Engineer: The target is large ribosomal subunit protein uL23 from Trueperaceae: MNPHDILLRPVLSEKAVNIIGAGKYSFFVHPHANRSQVKTAVERVFNVDVTKINMQNVRSKEKRLGKYVGRTPKRKKAIVTLAEGQRIQQLEGLT

The starting nanobody, numbered sequentially, is: EVQLVESGGGVVQPGGSLRLSCVASRITDSSDFMAWYRQTPGNQRDWLATINELGHTSYADSVKGRFTVSRDNAKNTVYLQMNSLRPEDTALYYCRDLFGGYWGQGTLVTVSS

Backbone model:
Amino acid sequence: MNPHDILLRPVLSEKAVNIIGAGKYSFFVHPHANRSQVKTAVERVFNVDVTKINMQNVRSKEKRLGKYVGRTPKRKKAIVTLAEGQRIQQLEGLT
Amino acid sequence: EVQLVESGGGVVQPGGSLRLSCVASRITDSSDFMAWYRQTPGNQRDWLATINELGHTSYADSVKGRFTVSRDNAKNTVYLQMNSLRPEDTALYYCRDLFGGYWGQGTLVTVSS
């Protein structure tokens, strides 16, 4: 399975950003992804070592905007912990 | 399938400026996170800058203050403005759709005196 089919987008809420200093990064992932698939995807996409993964199911909400249909199919969240001293610089400091 | 096409590379003198462009050639979901990388022969691609869908940016220390990433979402285009260029900035420059996993073909920048 392609790593980019597993990782959908980062979670950038204030809480998720605040734990980046502890080496923890949050992602929305494919609803059918398991821990092993998420670990492999993060390691391959960002060239890092993942030591721990916490998975959460997130309830999807339907959105309707008249003739415009917005969808948020992100229904699973993963919090990955990186090996000591490692960072995903590509996602840090976005202002 | 998304194709990313970089352009704007060329030969410039030290201290010069160039503006690179990266155009997504097919309409898909908006690429929420776009990045610029560069590569010299025999080395890994180095991350330079990221821009998200809201225009928030982050930069590698080596280019902070000299390079500026921006985007025009209506044109599916990301830009890299490079100022105060140095010979060590000579490289093949790539844009990347971070979560889609797509890379462009690269555009060559040569800074020589």
């Amino acid at each position: 399975m392609n790593p980019h089919d597993i990782l959908l987008r980062p979670v950038l809420s204030e809480k998720a950003v605040n734990i980046i200093g502890a080496g923890k990064y949050s992602f929305f992932v494919h609803p059918h992804a398991n821990r092993s698939q998420v670990k492999t995807a993060v390691e391959r996409v960002f060239n890092v070592d993942v030591t721990k993964i916490n998975m959460q199911n997130v309830r999807s909400k339907e959105k309707r905007l008249g003739k415009y249909v917005g969808r948020t199919p992100k229904r699973k969240k993963a919090i990955v912990t990186l090996a000591e001293g490692q960072r995903i610089q590509q996602l840090e400091g976005l202002t | 399938e998304v194709q990313l096409v970089e352009s704007g590379g060329g030969v410039v003198q030290p201290g010069g400026s160039l503006r690179l462009s990266c155009v997504a050639s097919r309409i898909t979901d908006s690429s929420d996170f776009m990045a610029w990388y560069r590569q010299t022969p025999g080395n890994q691609r180095d991350w330079l800058a990221t821009i998200n869908e809201l225009g928030h940016t982050s930069y590698a220390d080596s280019v902070k203050g000299r390079f500026t990433v921006s985007r025009d979402n209506a044109k599916n285009t990301v830009y890299l403005q490079m100022n105060s260029l140095r010979p060590e900035d000579t490289a093949l420059y790539y844009c990347r759709d971070l979560f889609g996993g797509y890379w462009g073909q690269g555009t060559l920048v040569t800074v020589s005196s």

Analyst: All structures and binding changes here are computed predictions, unconfirmed by measurement.

Engineer: What does S58D do in the binder's CDR2?

Analyst: Predicted binding is far weaker. Ser58 hydrogen-bonds to the backbone of target Glu92 and rests against Leu94, whereas the aspartate candidate has no reliable placement. A negative charge probably fits poorly beside a glutamate and a leucine.

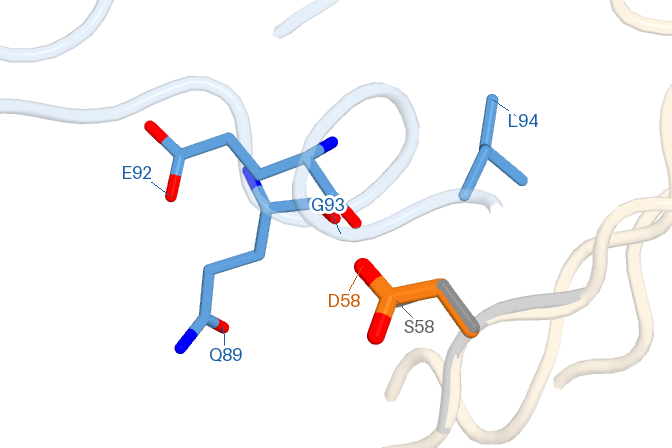
S58D overlaid on the earlier pose near target Glu92 and Leu94, with the old side chain gray, the new orange and target residues blue. In every panel, a dashed line is a polar contact in that particular model; the text counts only contacts that most of the models share.

Engineer: And T57K next door?

Analyst: It ranks about the same. Thr57 makes a backbone-to-backbone hydrogen bond with target Thr95, while lysine only grazes Gly93, Leu94 and Thr95. That bond appears dispensable here.

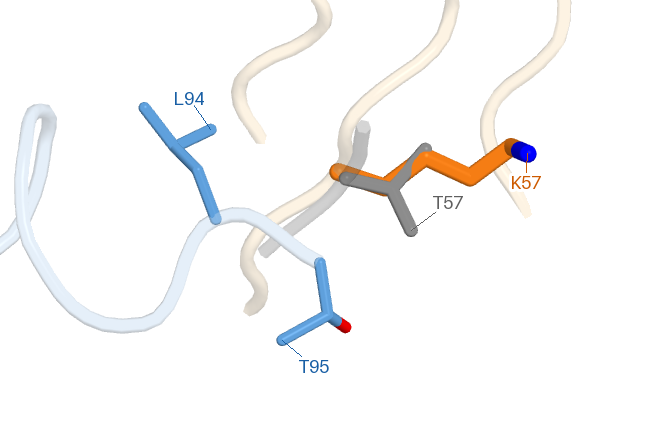
T57K beside target Leu94 and Thr95.

Engineer: What about E53D, also in CDR2?

Analyst: Predicted binding is essentially unchanged. Neither acid holds a steady contact with the target, so shortening the side chain seems to matter little.

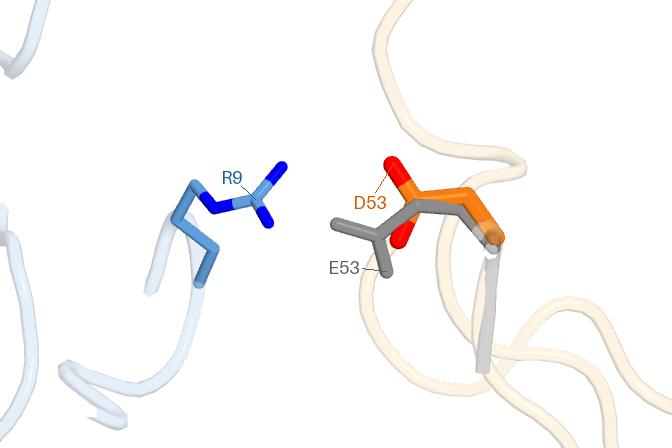
E53D with target Arg9.

Engineer: How does L98F fare in CDR3?

Analyst: It underperforms badly in silico. Leu98 lightly brushes target His4, Val45, Gln90 and Leu91; with phenylalanine, the binding mode becomes uncertain. Light contact may not mean there is room for a ring.

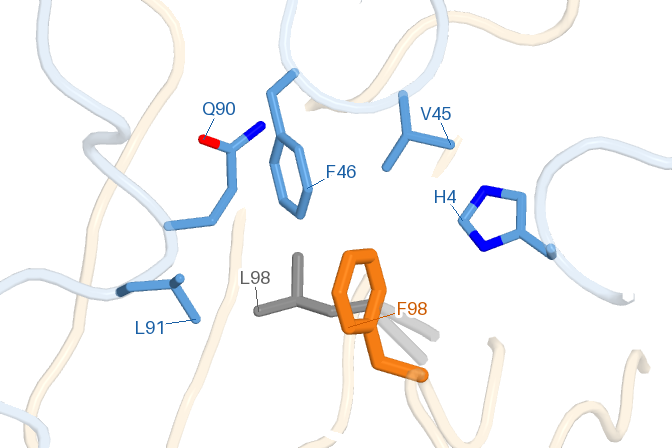
L98F among target His4, Val45, Phe46, Gln90 and Leu91.

Engineer: What happens with H56L in CDR2?

Analyst: The ranking hardly moves. Leucine lies against target Leu94 and Thr95 as histidine does, though binder Phe33 loses touch with target Leu12. A greasier side chain brings no evident gain.

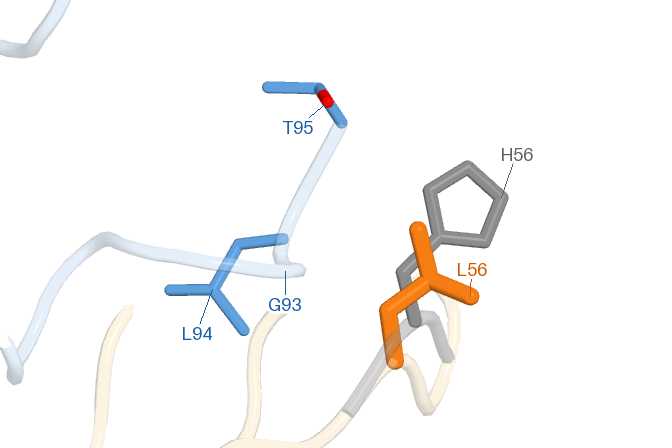
H56L near target Gly93, Leu94 and Thr95.

Engineer: And R96Y in CDR3?

Analyst: It is comparable by the score. Arg96 skims target His4 and Val45, while tyrosine hydrogen-bonds to His4. Binder Leu98 gains a backbone bond to His4 and contact with target Phe46, but binder Thr57 and Gly101 lose their backbone bonds. The changes may cancel.

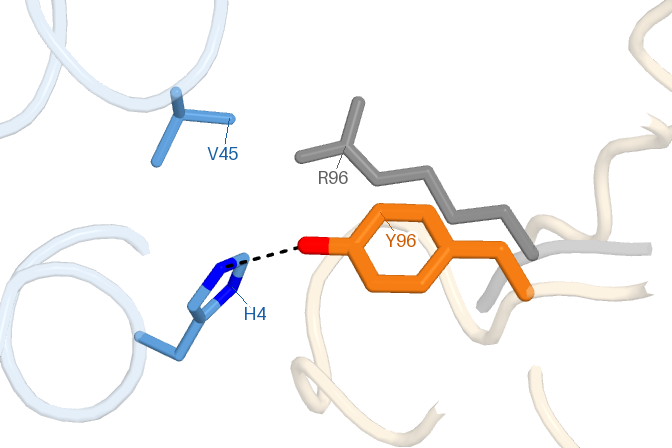
R96Y beside target His4 and Val45.

Engineer: What does F33L do in CDR1?

Analyst: Predicted binding is reduced. Phe33 covers a hydrophobic patch of target Pro10, Leu12, Leu91 and Leu94, and the leucine candidate cannot be placed with confidence. The patch may need the ring's broad face.

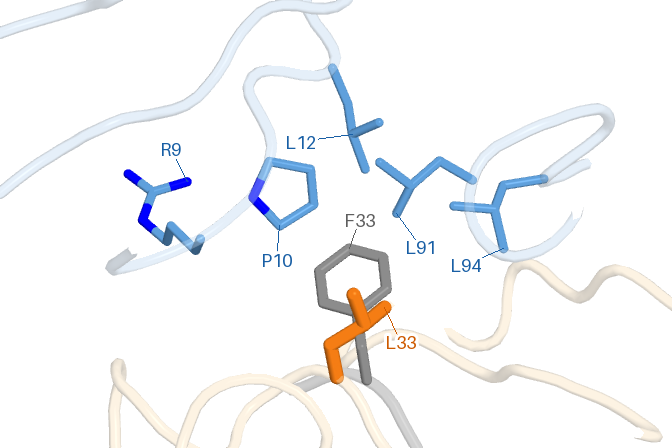
F33L with target Pro10, Leu12, Leu91 and Leu94.

Engineer: What about F99W in CDR3?

Analyst: It ranks far worse. Phe99 nestles among target Leu7, Arg9, Pro10, Phe27, Phe46 and Leu91, with its backbone bonded to His4. Tryptophan yields no dependable pose, plausibly because it is too large.

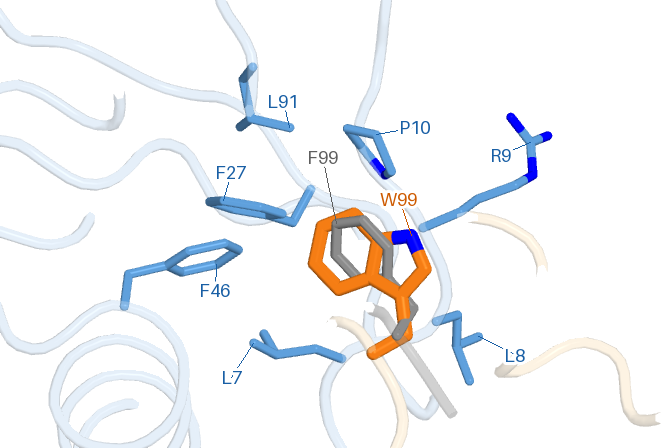
F99W among target Leu7, Arg9, Pro10, Phe27, Phe46 and Leu91.

Engineer: And L98Y?

Analyst: This candidate is far inferior by the score. Leucine's light contacts give way to an uncertain pose, as with phenylalanine. An added hydroxyl offers no rescue, which points to ring bulk or shape.

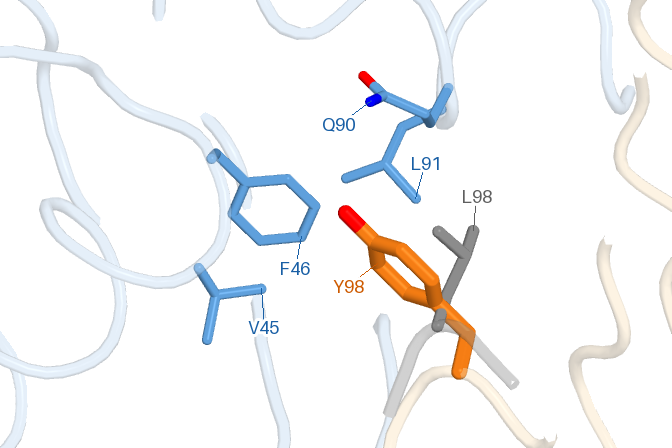
L98Y near target Val45, Phe46, Gln90 and Leu91.

Engineer: How does H56K compare?

Analyst: Predicted binding is about unchanged. Lysine keeps histidine's contacts with target Leu94 and Thr95. Binder Ser58 adds a hydrogen bond to the backbone of target Gln89, and binder Leu98 reaches target Phe46, without clear benefit.

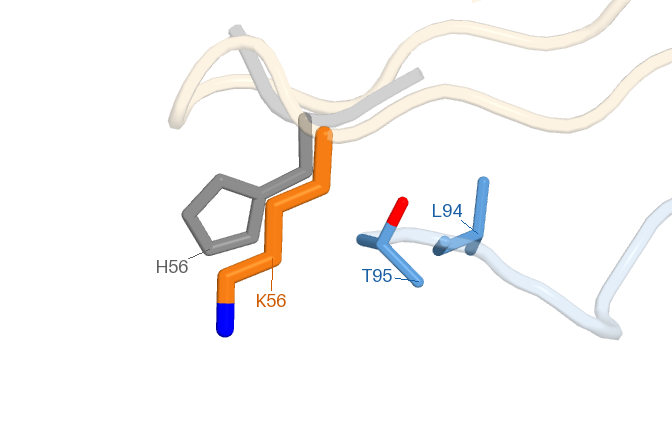
H56K beside target Leu94 and Thr95.

Engineer: What does G101H do in CDR3?

Analyst: It ranks worse. Glycine's backbone bond to target His4 becomes simple packing, and binder Thr57 loses its bond to target Thr95. New hydrogen bonds, from binder Asn52 to target Leu94 and from binder Ser58 and Asp61 to target Gln89, do not compensate.

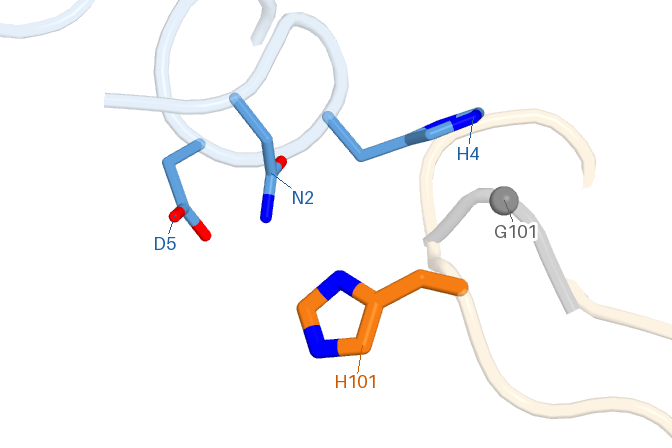
G101H near target Asn2, His4 and Asp5.

Engineer: And the smaller G101S?

Analyst: Predicted binding is weaker here too. Serine scarcely reaches target His4. Binder Asn52 and Ser58 gain the same bonds, but Thr57 again loses its own, and Ser58 slips off target Leu94. Together, these mutations suggest the loop needs glycine's backbone freedom.

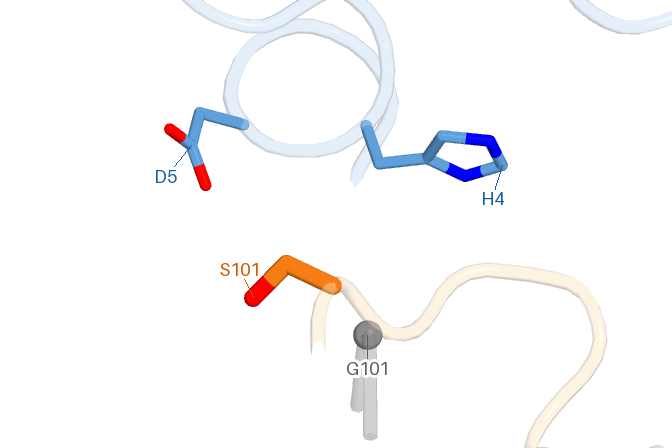
G101S near target His4 and Asp5, with the old binder overlaid on the new pose.

Engineer: What happens with F99L?

Analyst: Predicted binding is greatly improved, and this becomes the working design. Of phenylalanine's many partners, leucine keeps only target Arg9. Binder Gly101 also loses its bond to target His4, and binder Phe33 leaves target Leu12. However, binder Ser31 gains a backbone-to-backbone bond with target Leu8 and contact with Arg9, while binder Arg96 settles against target Val45. The smaller side chain may let the binder reseat and engage more of CDR1, consistent with tryptophan's poor showing.

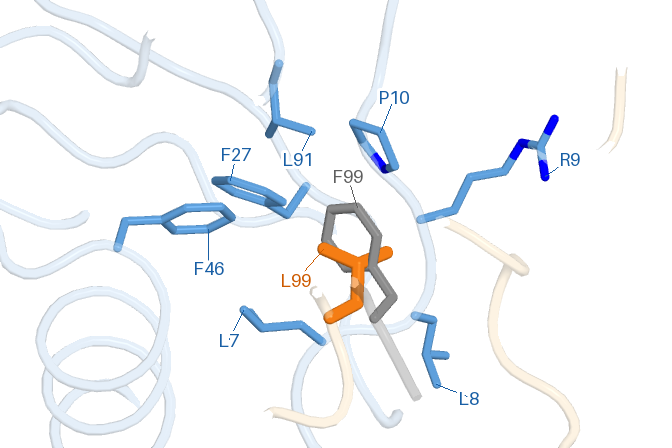
F99L among target Leu7, Leu8, Arg9, Pro10, Phe27, Phe46 and Leu91.

Engineer: With Leu99 in place, what does E53L do?

Analyst: It ranks far below the working design. In this background, binder Glu53 forms a salt bridge with target Arg9. Leucine cannot pair with that charge, which may explain why its pose is unresolved. The earlier, neutral E53D kept the charge.

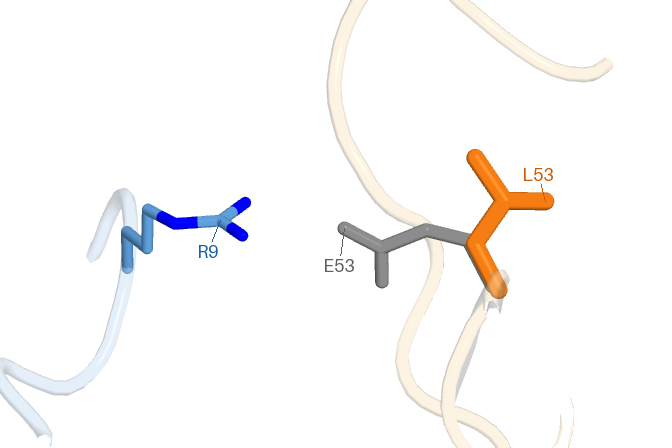
E53L overlaid on the earlier pose, with target Arg9.

Engineer: And H56R on the same background?

Analyst: It outperforms the working design in silico and replaces it. Arginine lies against target Leu94 and Thr95, just as histidine does. Binder Leu99 gains target Pro10, while binder Phe33 loses target Leu94. These contacts do not explain the gain, and lysine's neutral result before F99L cautions against crediting charge alone.

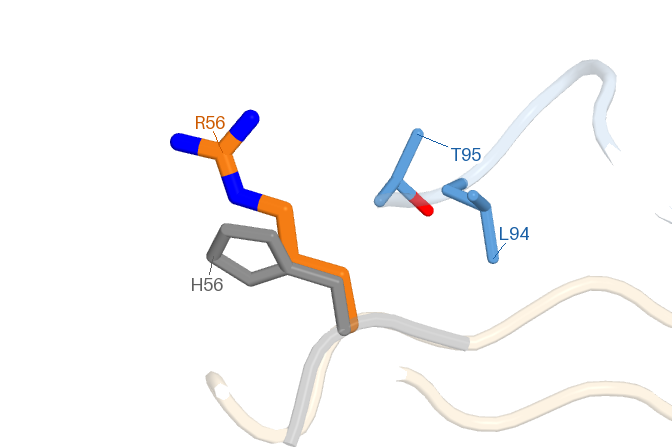
H56R beside target Leu94 and Thr95.

Engineer: What about F33R, added to F99L/H56R?

Analyst: Predicted binding is much weaker. Phe33 now rests on target Pro10 and Leu91, and arginine leaves the pose in doubt. Like F33L, it removes the aromatic ring, and it probably also puts charge against a hydrophobic surface.

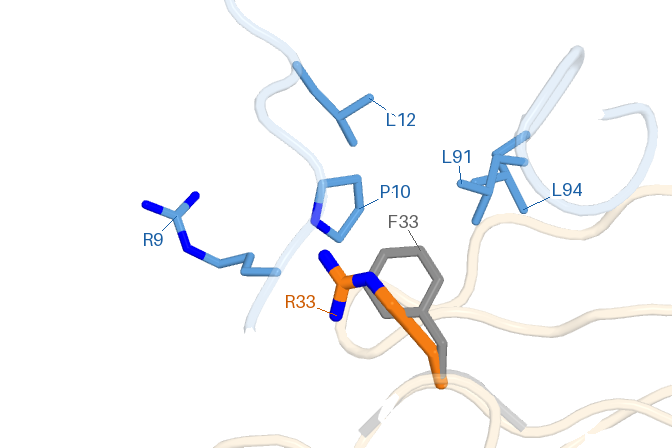
F33R overlaid on the earlier pose near target Pro10, Leu12, Leu91 and Leu94.

Engineer: Which design is best overall?

Analyst: H56R/F99L ranks far above the start and has a confidently predicted interface. Its sequence is: EVQLVESGGGVVQPGGSLRLSCVASRITDSSDFMAWYRQTPGNQRDWLATINELGRTSYADSVKGRFTVSRDNAKNTVYLQMNSLRPEDTALYYCRDLLGGYWGQGTLVTVSS

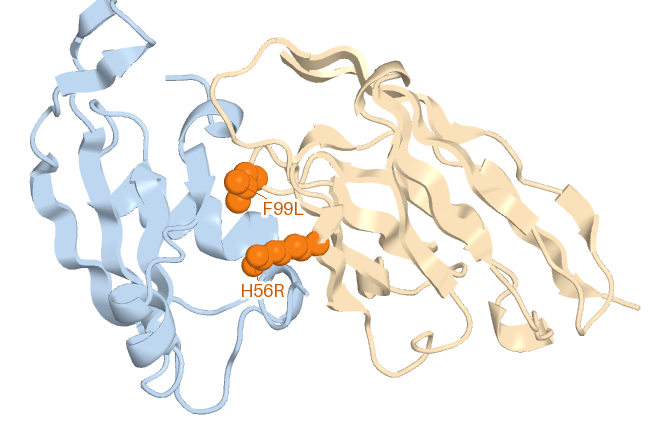
The final complex, with the target pale blue, the binder pale orange and the mutated side chains as orange spheres.

Engineer: What does this target want from a binder?

Analyst: The predictions favor an aromatic ring at binder position 33, over target Pro10 and Leu91, and leucines in CDR3: Leu98 against target Phe46 and Gln90, and Leu99 against Arg9 and Pro10. Binder Ser30 and Ser31 add hydrogen bonds to the backbone of target Leu7 and Leu8, while binder Arg96 bonds to target Val45 and the Gly100 backbone to target His4.

Along the target's C-terminal stretch, they favor small hydroxyl side chains, with binder Thr50 and Ser58 bonding to the backbone of Gln90 and Glu92. Binder Trp47 covers target Gln89 and Gln90, and binder Arg56 lies along Leu94 and Thr95. An acid at binder position 53 is worth keeping, although its salt bridge is not a steady feature of the final model.

They disfavor aromatic rings at binder positions 98 and 99, aspartate at 58, leucine at 53, leucine or arginine at 33, and histidine or serine in place of Gly101. Fit appears to matter more than bulk, since the largest predicted gain comes from a smaller side chain with fewer contacts of its own.